Designing a Minibinder Against an Actinomycetota Metallophosphoesterase

The target was a metallophosphoesterase from Actinomycetota, possibly one domain of a longer protein. The binder was an 82-residue minibinder.

Target sequence: MIRIAAAADIHCSEPLREHITHAFEQAAESADLVLLAGDLTTHGEPEQAAVLADACRDLQVPVVAVLGNHDYHANRSDEVCAVLSEAGIRVLQREFEIHEVNGVEVGIVGAKGFVGGFPGAELPDFGEPLLREVYRETTLEVEAIEAGLKAIAGCHRRIVLLHYAPIPETLIGEPESIWAFLGSSRLAAPIGAHRPDLVLHGHAHRGSFAGQLGPVPVRNVAVAVTGKDFELFDL

Starting binder sequence: GNEELLKEAKALRDEAKAKADAADAAGGSVPAISDYDTYELLLDFYSILVRIIERNPNSLPEQYQAIFDFFAKMAEDYEKEK

Modelled complex:
Amino acid sequence: MIRIAAAADIHCSEPLREHITHAFEQAAESADLVLLAGDLTTHGEPEQAAVLADACRDLQVPVVAVLGNHDYHANRSDEVCAVLSEAGIRVLQREFEIHEVNGVEVGIVGAKGFVGGFPGAELPDFGEPLLREVYRETTLEVEAIEAGLKAIAGCHRRIVLLHYAPIPETLIGEPESIWAFLGSSRLAAPIGAHRPDLVLHGHAHRGSFAGQLGPVPVRNVAVAVTGKDFELFDL
Amino acid sequence: GNEELLKEAKALRDEAKAKADAADAAGGSVPAISDYDTYELLLDFYSILVRIIERNPNSLPEQYQAIFDFFAKMAEDYEKEK
Repeated sequence: MIRIAAAADIHCSEPLREHITHAFEQAAESADLVLLAGDLTTHGEPEQAAVLADACRDLQVPVVAVLGNHDYHANRSDEVCAVLSEAGIRVLQREFEIHEVNGVEVGIVGAKGFVGGFPGAELPDFGEPLLREVYRETTLEVEAIEAGLKAIAGCHRRIVLLHYAPIPETLIGEPESIWAFLGSSRLAAPIGAHRPDLVLHGHAHRGSFAGQLGPVPVRNVAVAVTGKDFELFDL
Repeated sequence: GNEELLKEAKALRDEAKAKADAADAAGGSVPAISDYDTYELLLDFYSILVRIIERNPNSLPEQYQAIFDFFAKMAEDYEKEK
């Protein structure tokens, strides 16, 4: 058995430094692995990423993260990633990683995810090539998730770490008019086909904690949804 | 060509920016964070629309009007639902 501490939408910034430091110390005492489902920074500034980096640098447990939409807002995401990586945080961008924790192999597929919506609430492309690039970005996310799930198929535990939502059930509570900005049902296809043990996401701050994709639990770990610094999962 | 549509798209882009900035300044409440996320994405899409119109000064107005109308209605519906 392994215990995971997970959160999304922590929106690190300098005023939150002491809170963030304490929260990660508590997570390291409570869990074997920390997973962060995007929106690590308030505006995607490297100085905000440094708050998270400082909290994690000497932590005795692995920290694995994906980026969210906030982490791109300043167009400095490469610098954000560099700051986090120098502190030992594994930032997955359409990638997978395998960790061994207490003799358990844990495979983690990480991707930001992207927009597109859900049946009945989709973004149309209007036949415009530039708008079709939006759909192409989500296609790249979907392909990476499937490739990652194939790569970790032999692991004892398999986790998909996303920022955007793969199913609409965890969006209940958000205005339906914006569900197309909160995720894409296309993300669910590889998850349904490969049946990982857990899917984590954030982004839907007014959404719901729990959903299911067949036998696969999908959990919205945005801090506003859980009401906690970290949600704990035993796998 | 598409000068009026471009003016309208820029106005919505600027409005989305102003609303995102106001939400950011309001702080970390859930409604403020949700507004920030929504208007930042609308800003991104309106910025794309502005770029498309600028690159296509003689393009057919109906096609771009449909794109514009879709995002304008999404923003309107969001304001009513939230």

Enzymes of this family typically hold metal ions with clustered histidines and aspartates, and the site here included several such residues in loops: His11, Asp39, His43, His203 and His205. Around them lay a greasier surface, with Leu130, Leu131, Val134, Tyr135 and Phe181 in helices and Leu123, Pro124 and Phe126 in a loop. Glu128 and the stretch from Glu174 to Ile178 completed the site.

The starting binder met this surface mainly with two helices. In helix 2, Val30, Ile33 and Asp37 faced the target's histidines, while Leu41, Leu42 and Phe45 lay against Phe181. In helix 3, Ala66, Ile67 and Phe70 covered Phe126, and Tyr78 and Glu81 reached the loop around Ser177. Helix 1 contributed Asp24, beside His43.

Every structure and every binding outcome below was computed by a predictive model, a reasonable guess and not a measurement. Each trial was compared with the best design so far, called the baseline.

Trial 1 made the edit Ile33 to Glu, in helix 2. Binding by this variant was predicted to trail that of the baseline by a wide margin, so the baseline was kept. Ile33 had lain against the target's His205. With Glu33 the model settled on no dependable placement, so no new contacts could be read. A likely reason is that a charged side chain replaced a greasy one in a packed spot.

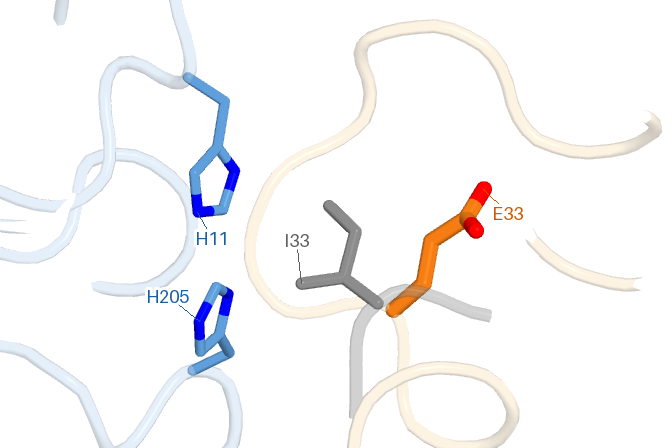
Ile33 to Glu, old side chain gray and new one orange, laid onto the earlier pose near the target's His11 and His205 in blue. Here and below, any dashes link polar atoms that lie close in one sampled model; only those that persist from model to model count as bonds in the text.

Trial 2 made the edit Tyr78 to Arg, in helix 3. The predicted outcome was a large loss of binding, and the edit was dropped. Tyr78 had packed against the target's Pro175 and Ile178, while its backbone hydrogen-bonded to Ser177. The Arg78 variant gave no trustworthy pose. Arginine lacks the aromatic ring that had covered Pro175 and Ile178, which may account for the loss.

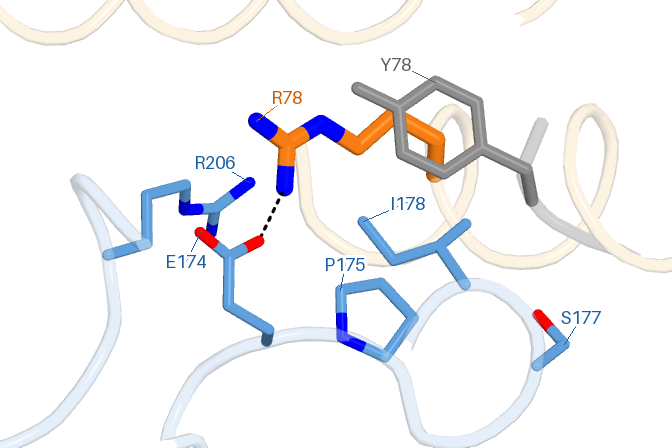
Tyr78 to Arg, with the target's Glu174, Pro175, Ser177, Ile178 and Arg206.

Trial 3 made the edit Asp37 to Ile, in helix 2. The binder with Ile37 was expected to bind far less avidly than the baseline, which stood. Asp37 had hydrogen-bonded to the target's His70 and His205, although it also sat near Asp39, a like charge. No reliable pose emerged for Ile37. Its side chain has neither a charge nor a hydrogen-bonding group to offer those histidines, a plausible cause.

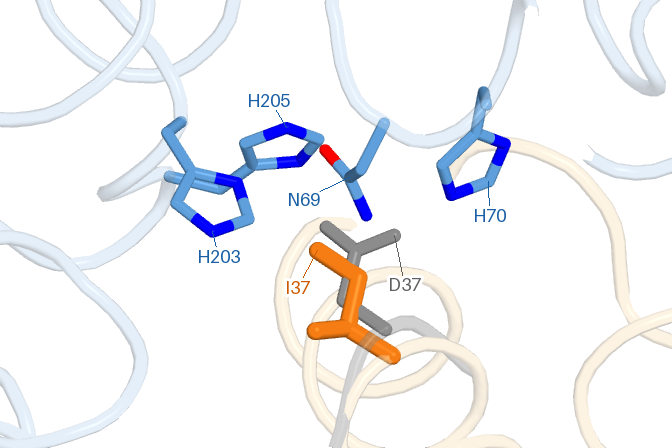
Asp37 to Ile, with the target's Asn69, His70, His203 and His205.

Trial 4 made the edit Gln63 to Lys, in helix 3. The variant was predicted to be affinity-enhancing, by a plain margin, and became the new baseline. Gln63 had made only slight contact with the target's Phe126. Lys63 instead packed against Glu128 and formed a salt bridge with it. The pairing of opposite charges probably explains the gain.

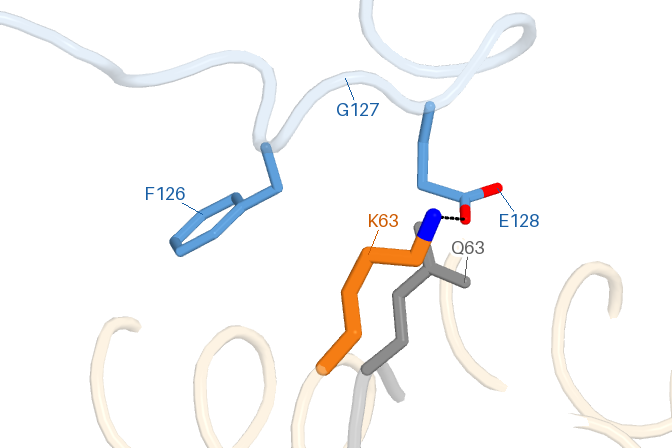
Gln63 to Lys, with the target's Phe126, Gly127 and Glu128.

Trial 5, on the baseline carrying Lys63, made the edit Tyr39 to Gln, in helix 2. Predicted binding trailed that of the baseline by a wide margin, and Tyr39 was retained. Tyr39 had no lasting contact with the target, and the model could not place the Gln39 variant with confidence. The contacts therefore do not explain the loss.

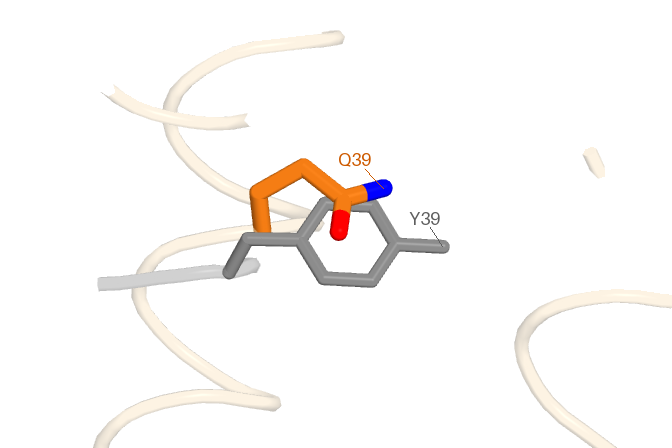
Tyr39 to Gln, laid onto the earlier pose, with no target residue close enough to be drawn.

Trial 6 repeated the edit Asp37 to Ile, now alongside Lys63. The outcome was again a large predicted loss of binding, and Asp37 stayed. In this baseline Asp37 hydrogen-bonded to the target's His70, still close to Asp39. Once more the variant yielded no dependable pose. The earlier inference still applied: isoleucine cannot replace the charge or the hydrogen bond.

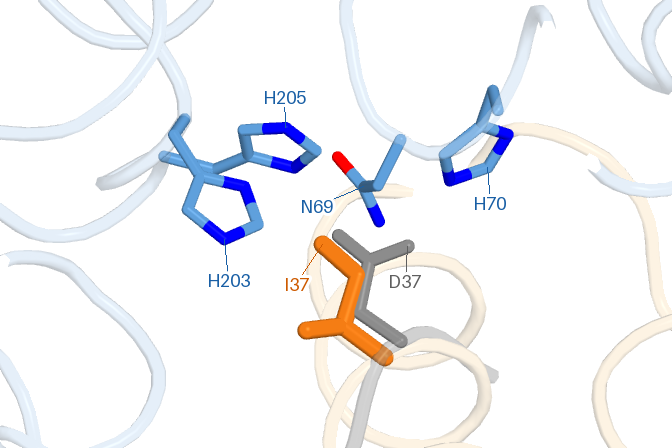
Asp37 to Ile on the later baseline, laid onto the earlier pose, with the target's Asn69, His70, His203 and His205.

Trial 7 made the edit Arg51 to Val, in helix 2. The binder with Val51 was predicted to bind far more avidly than the baseline, and the edit was carried forward beside Lys63. Both Arg51 and Val51 packed against the target's Leu130. Elsewhere, the binder's Phe45 gained contact with Tyr135, while Phe71 lost contact with Leu123. Perhaps a small greasy side chain simply suited Leu130 better than a charged one.

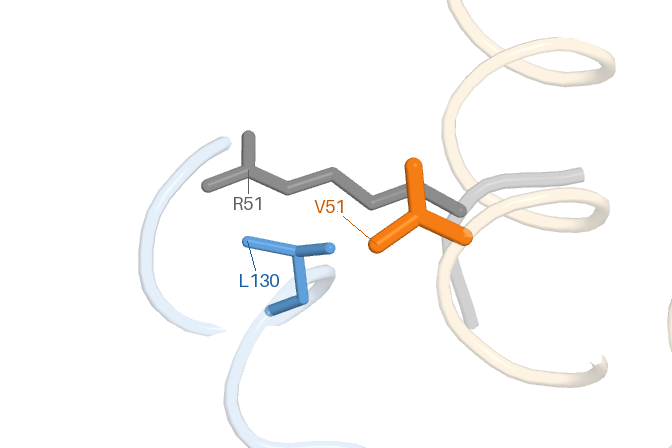
Arg51 to Val, with the target's Leu130.

Trial 8 made the edit Val30 to Ala, at the start of helix 2. The variant was predicted to be strongly affinity-lowering, and the baseline was unchanged. Val30 had packed against the target's His205; Ala30 only grazed His205, Arg206 and Ala224. The binder's Phe45 also lost its contact with Tyr135. The shorter side chain probably filled the space less well.

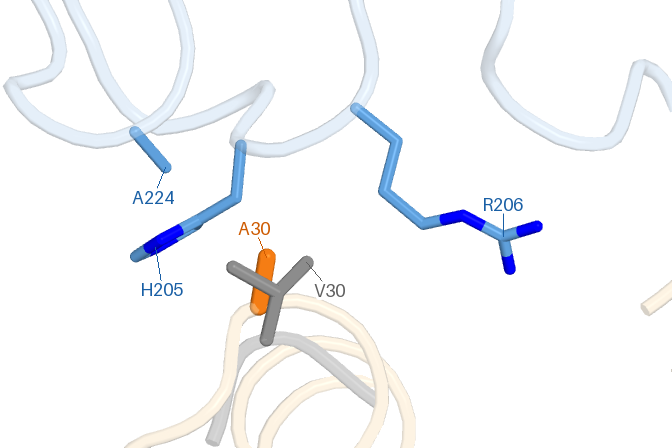
Val30 to Ala, with the target's His205, Arg206 and Ala224.

Trial 9 made the edit Arg55 to Gln, in helix 2. Predicted binding trailed that of the baseline by a plain margin, and Arg55 was kept. Both side chains made only light contact with the target's Leu130. The edit removed a positive charge, but the contacts do not show why that should matter.

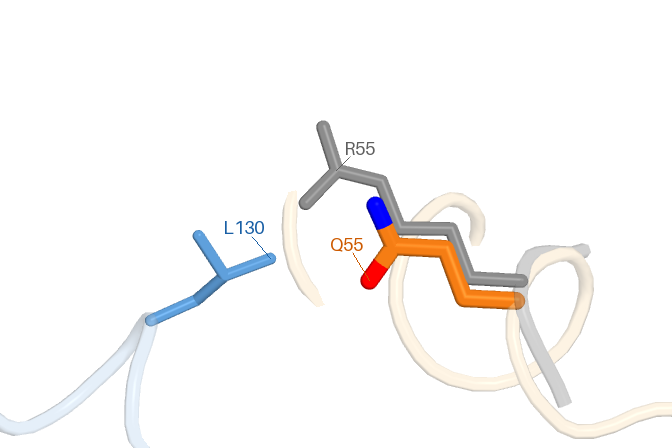
Arg55 to Gln, with the target's Leu130.

Trial 10 made the edit Gly28 to Gln, in the loop between helices 1 and 2. The outcome was a large predicted loss of binding, so the glycine remained. Gly28 had no steady contact with the target, and the Gln28 variant had no confident placement. The contacts offer no explanation, though glycine is unusually flexible and the loop may have needed that.

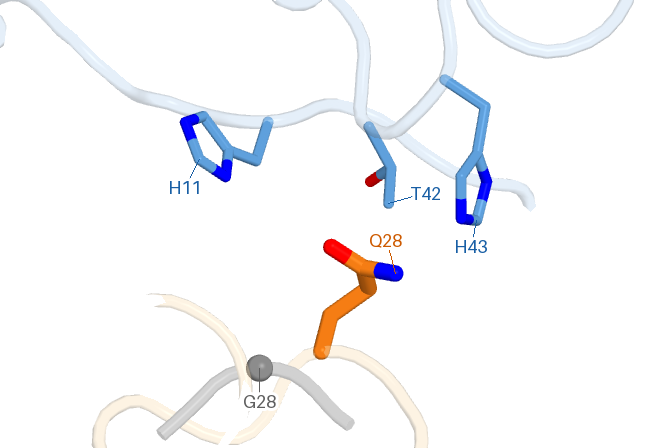
Gly28 to Gln, laid onto the earlier pose, with the target's His11, Thr42 and His43.

Trial 11 made the edit Asp37 to Gln. The binder with Gln37 was expected to bind far less avidly than the baseline, which stood. Asp37 now hydrogen-bonded to the target's Asn69 and His70 and packed against His203. Glutamine can still hydrogen-bond, yet the model found no dependable pose. That suggests the negative charge itself, or the shorter length of aspartate, mattered here.

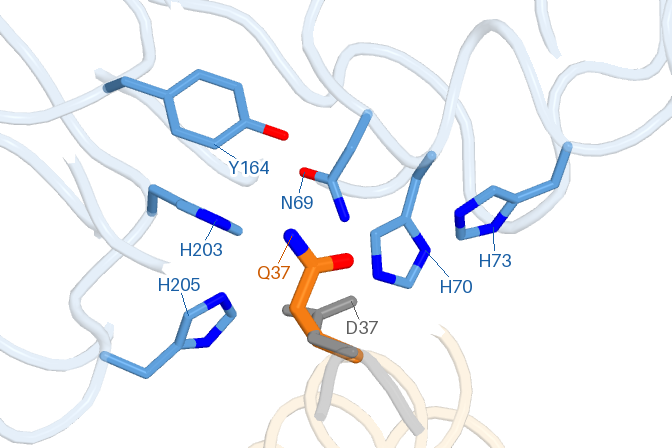
Asp37 to Gln, laid onto the earlier pose, with the target's Asn69, His70, His73, Tyr164, His203 and His205.

Trial 12 made the edit Ile33 to Gln. The variant was predicted to be strongly affinity-lowering, and Ile33 was retained. Both side chains packed against the target's His11 and His205, and Gln33 even added a hydrogen bond to His11. However, the binder's Thr38 lost contact with Phe181, and Phe45 with Tyr135. As with Glu33, a polar side chain seems a poor substitute for a greasy one at this position.

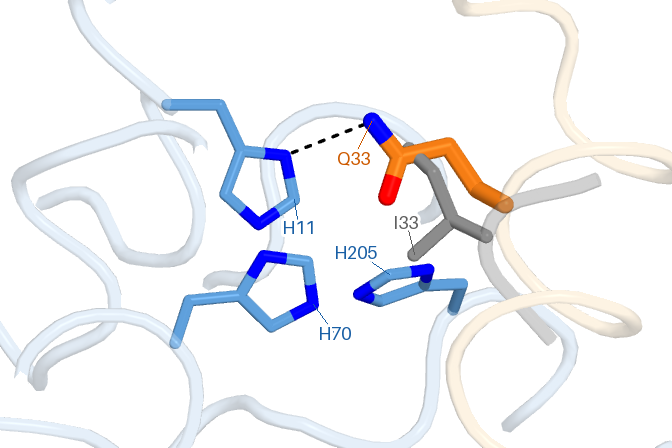
Ile33 to Gln, with the target's His11, His70 and His205.

Trial 13 made the edit Leu42 to Phe, in helix 2. Predicted binding fell far short of the baseline's, and the edit was not kept. Leu42 had packed against the target's Phe181, whereas Phe42 held no steady contact. The binder also lost Ile33's packing on His11, Asp37's hydrogen bond to Asn69 and Thr38's packing on Phe181. The larger ring may not have fitted.

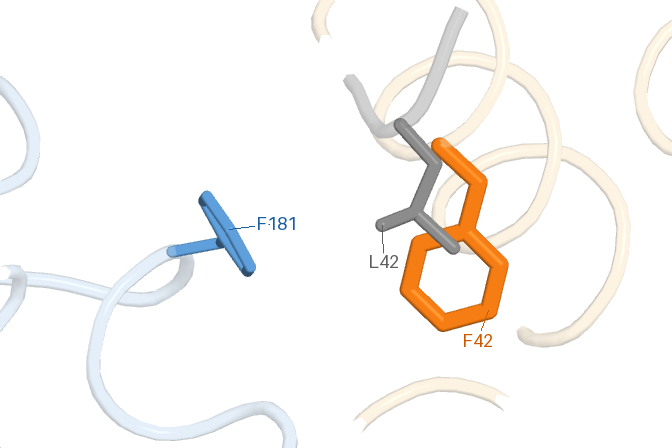
Leu42 to Phe, with the target's Phe181.

Trial 14 made the edit Asp24 to Leu, in helix 1. The outcome was no real change in predicted binding, and the baseline kept Asp24. Asp24 had hydrogen-bonded to the target's His43; Leu24 packed against the same residue. One kind of contact apparently made up for the other.

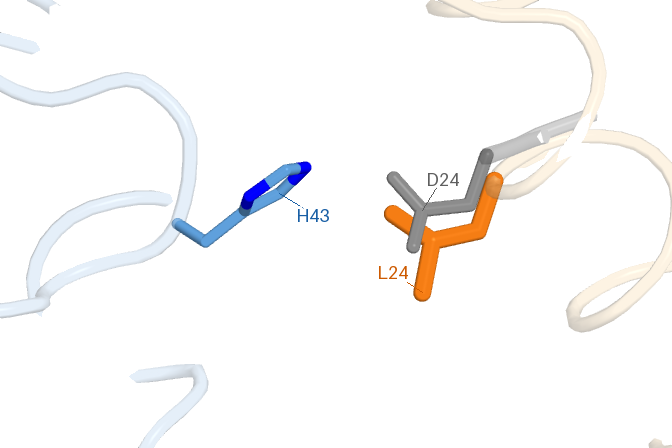
Asp24 to Leu, with the target's His43.

Trial 15 made the edit Leu42 to Ala. The binder with Ala42 was predicted to bind far less avidly than the baseline, and Leu42 remained. The variant had no reliable pose to compare with leucine's packing on the target's Phe181. Alanine is greasy but small, so lost bulk is the likely problem.

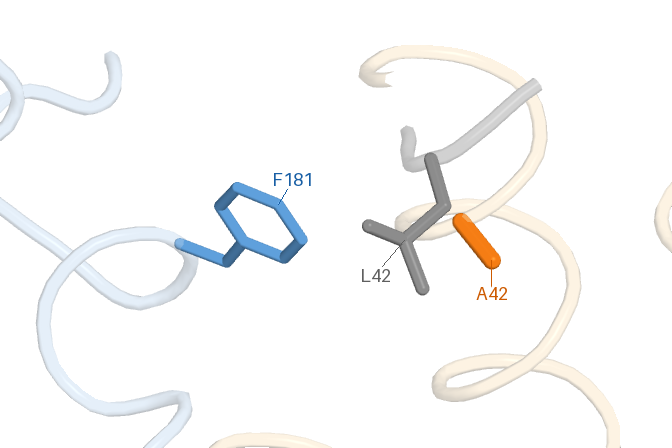
Leu42 to Ala, laid onto the earlier pose, with the target's Phe181.

Trial 16 made the edit Phe70 to His, in helix 3. The variant was predicted to be affinity-lowering, by a plain margin, and was set aside. Phe70 had packed against the target's Leu123, Pro124 and Phe126; His70 of the binder kept the last two but lost Leu123. Histidine is aromatic but more polar, which probably suits this greasy patch less.

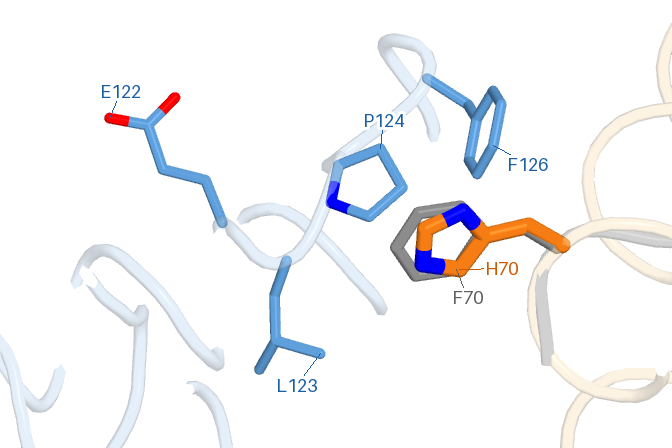
Phe70 to His, with the target's Glu122, Leu123, Pro124 and Phe126.

Trial 17 made the edit Phe70 to Ser. Predicted binding trailed the baseline's by a wide margin, and Phe70 stayed. Ser70 made only a glancing contact with the target's Pro124. Contacts between the binder's Phe45 and Tyr135, and between Ala66 and Phe126, were also lost. Serine is small and polar, with little to offer such a surface.

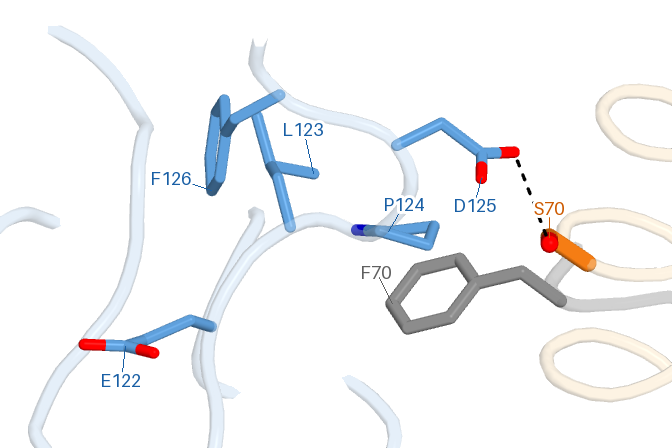
Phe70 to Ser, with the target's Glu122, Leu123, Pro124, Asp125 and Phe126.

Trial 18 made the edit Leu42 to Pro. The outcome was a large predicted loss of binding, and the baseline again stood. No confident pose replaced leucine's packing on the target's Phe181. Proline tends to break helices, so the damage may have reached beyond this one contact.

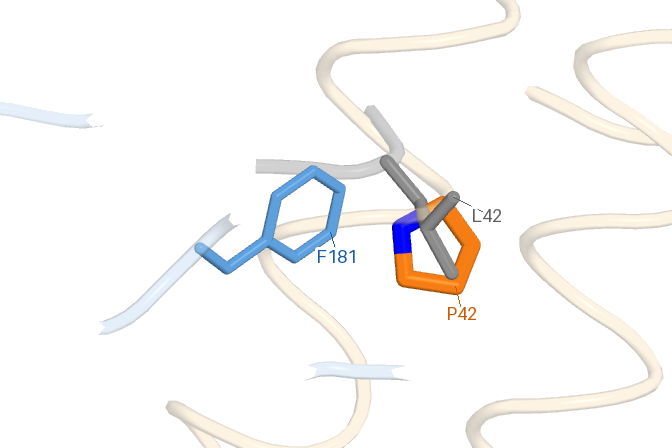
Leu42 to Pro, laid onto the earlier pose, with the target's Phe181.

The best design overall was therefore the starting binder with two edits, Gln63 to Lys and Arg51 to Val. It was predicted to bind far better than the start.

Final binder sequence: GNEELLKEAKALRDEAKAKADAADAAGGSVPAISDYDTYELLLDFYSILVVIIERNPNSLPEKYQAIFDFFAKMAEDYEKEK

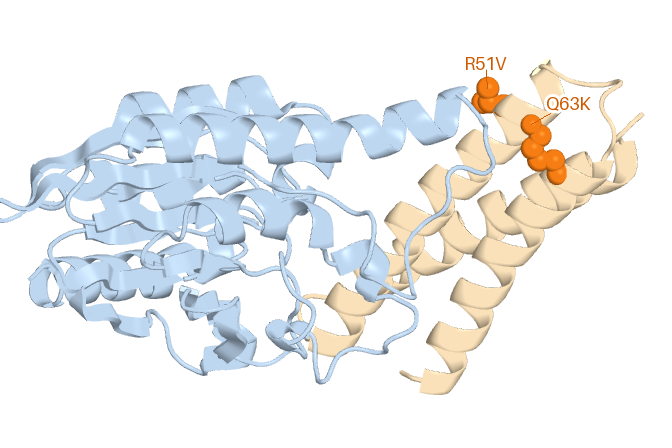
The whole final complex, target pale blue and binder pale orange, with the side chains that differ from the start as orange spheres.

What does this target want from a binder? The predictions favor a greasy face on helix 2. Position 33 should stay isoleucine rather than Glu or Gln, and position 30 should keep the bulk of valine over alanine. Position 42, against the target's Phe181, favored leucine over anything larger, smaller or helix-breaking. Position 51, facing Leu130, did better with valine than with arginine.

Among the target's histidines, position 37 favored aspartate: neither Ile nor Gln replaced it, even with Asp39 nearby. In helix 3, position 70 called for a large, greasy aromatic ring against Leu123, Pro124 and Phe126, position 78 favored tyrosine over arginine, and position 63 favored a positive charge to meet Glu128. Position 24 was tolerant, accepting Asp or Leu beside His43.

The predictions also advise caution at Gly28, Tyr39 and Arg55. These touched the target lightly or not at all, yet the one edit tried at each was predicted to weaken binding, for reasons the contacts leave open. Above all, they warn against polar or shortened side chains where the binder packs on greasy surface, and against giving up the aspartate that faces the histidines.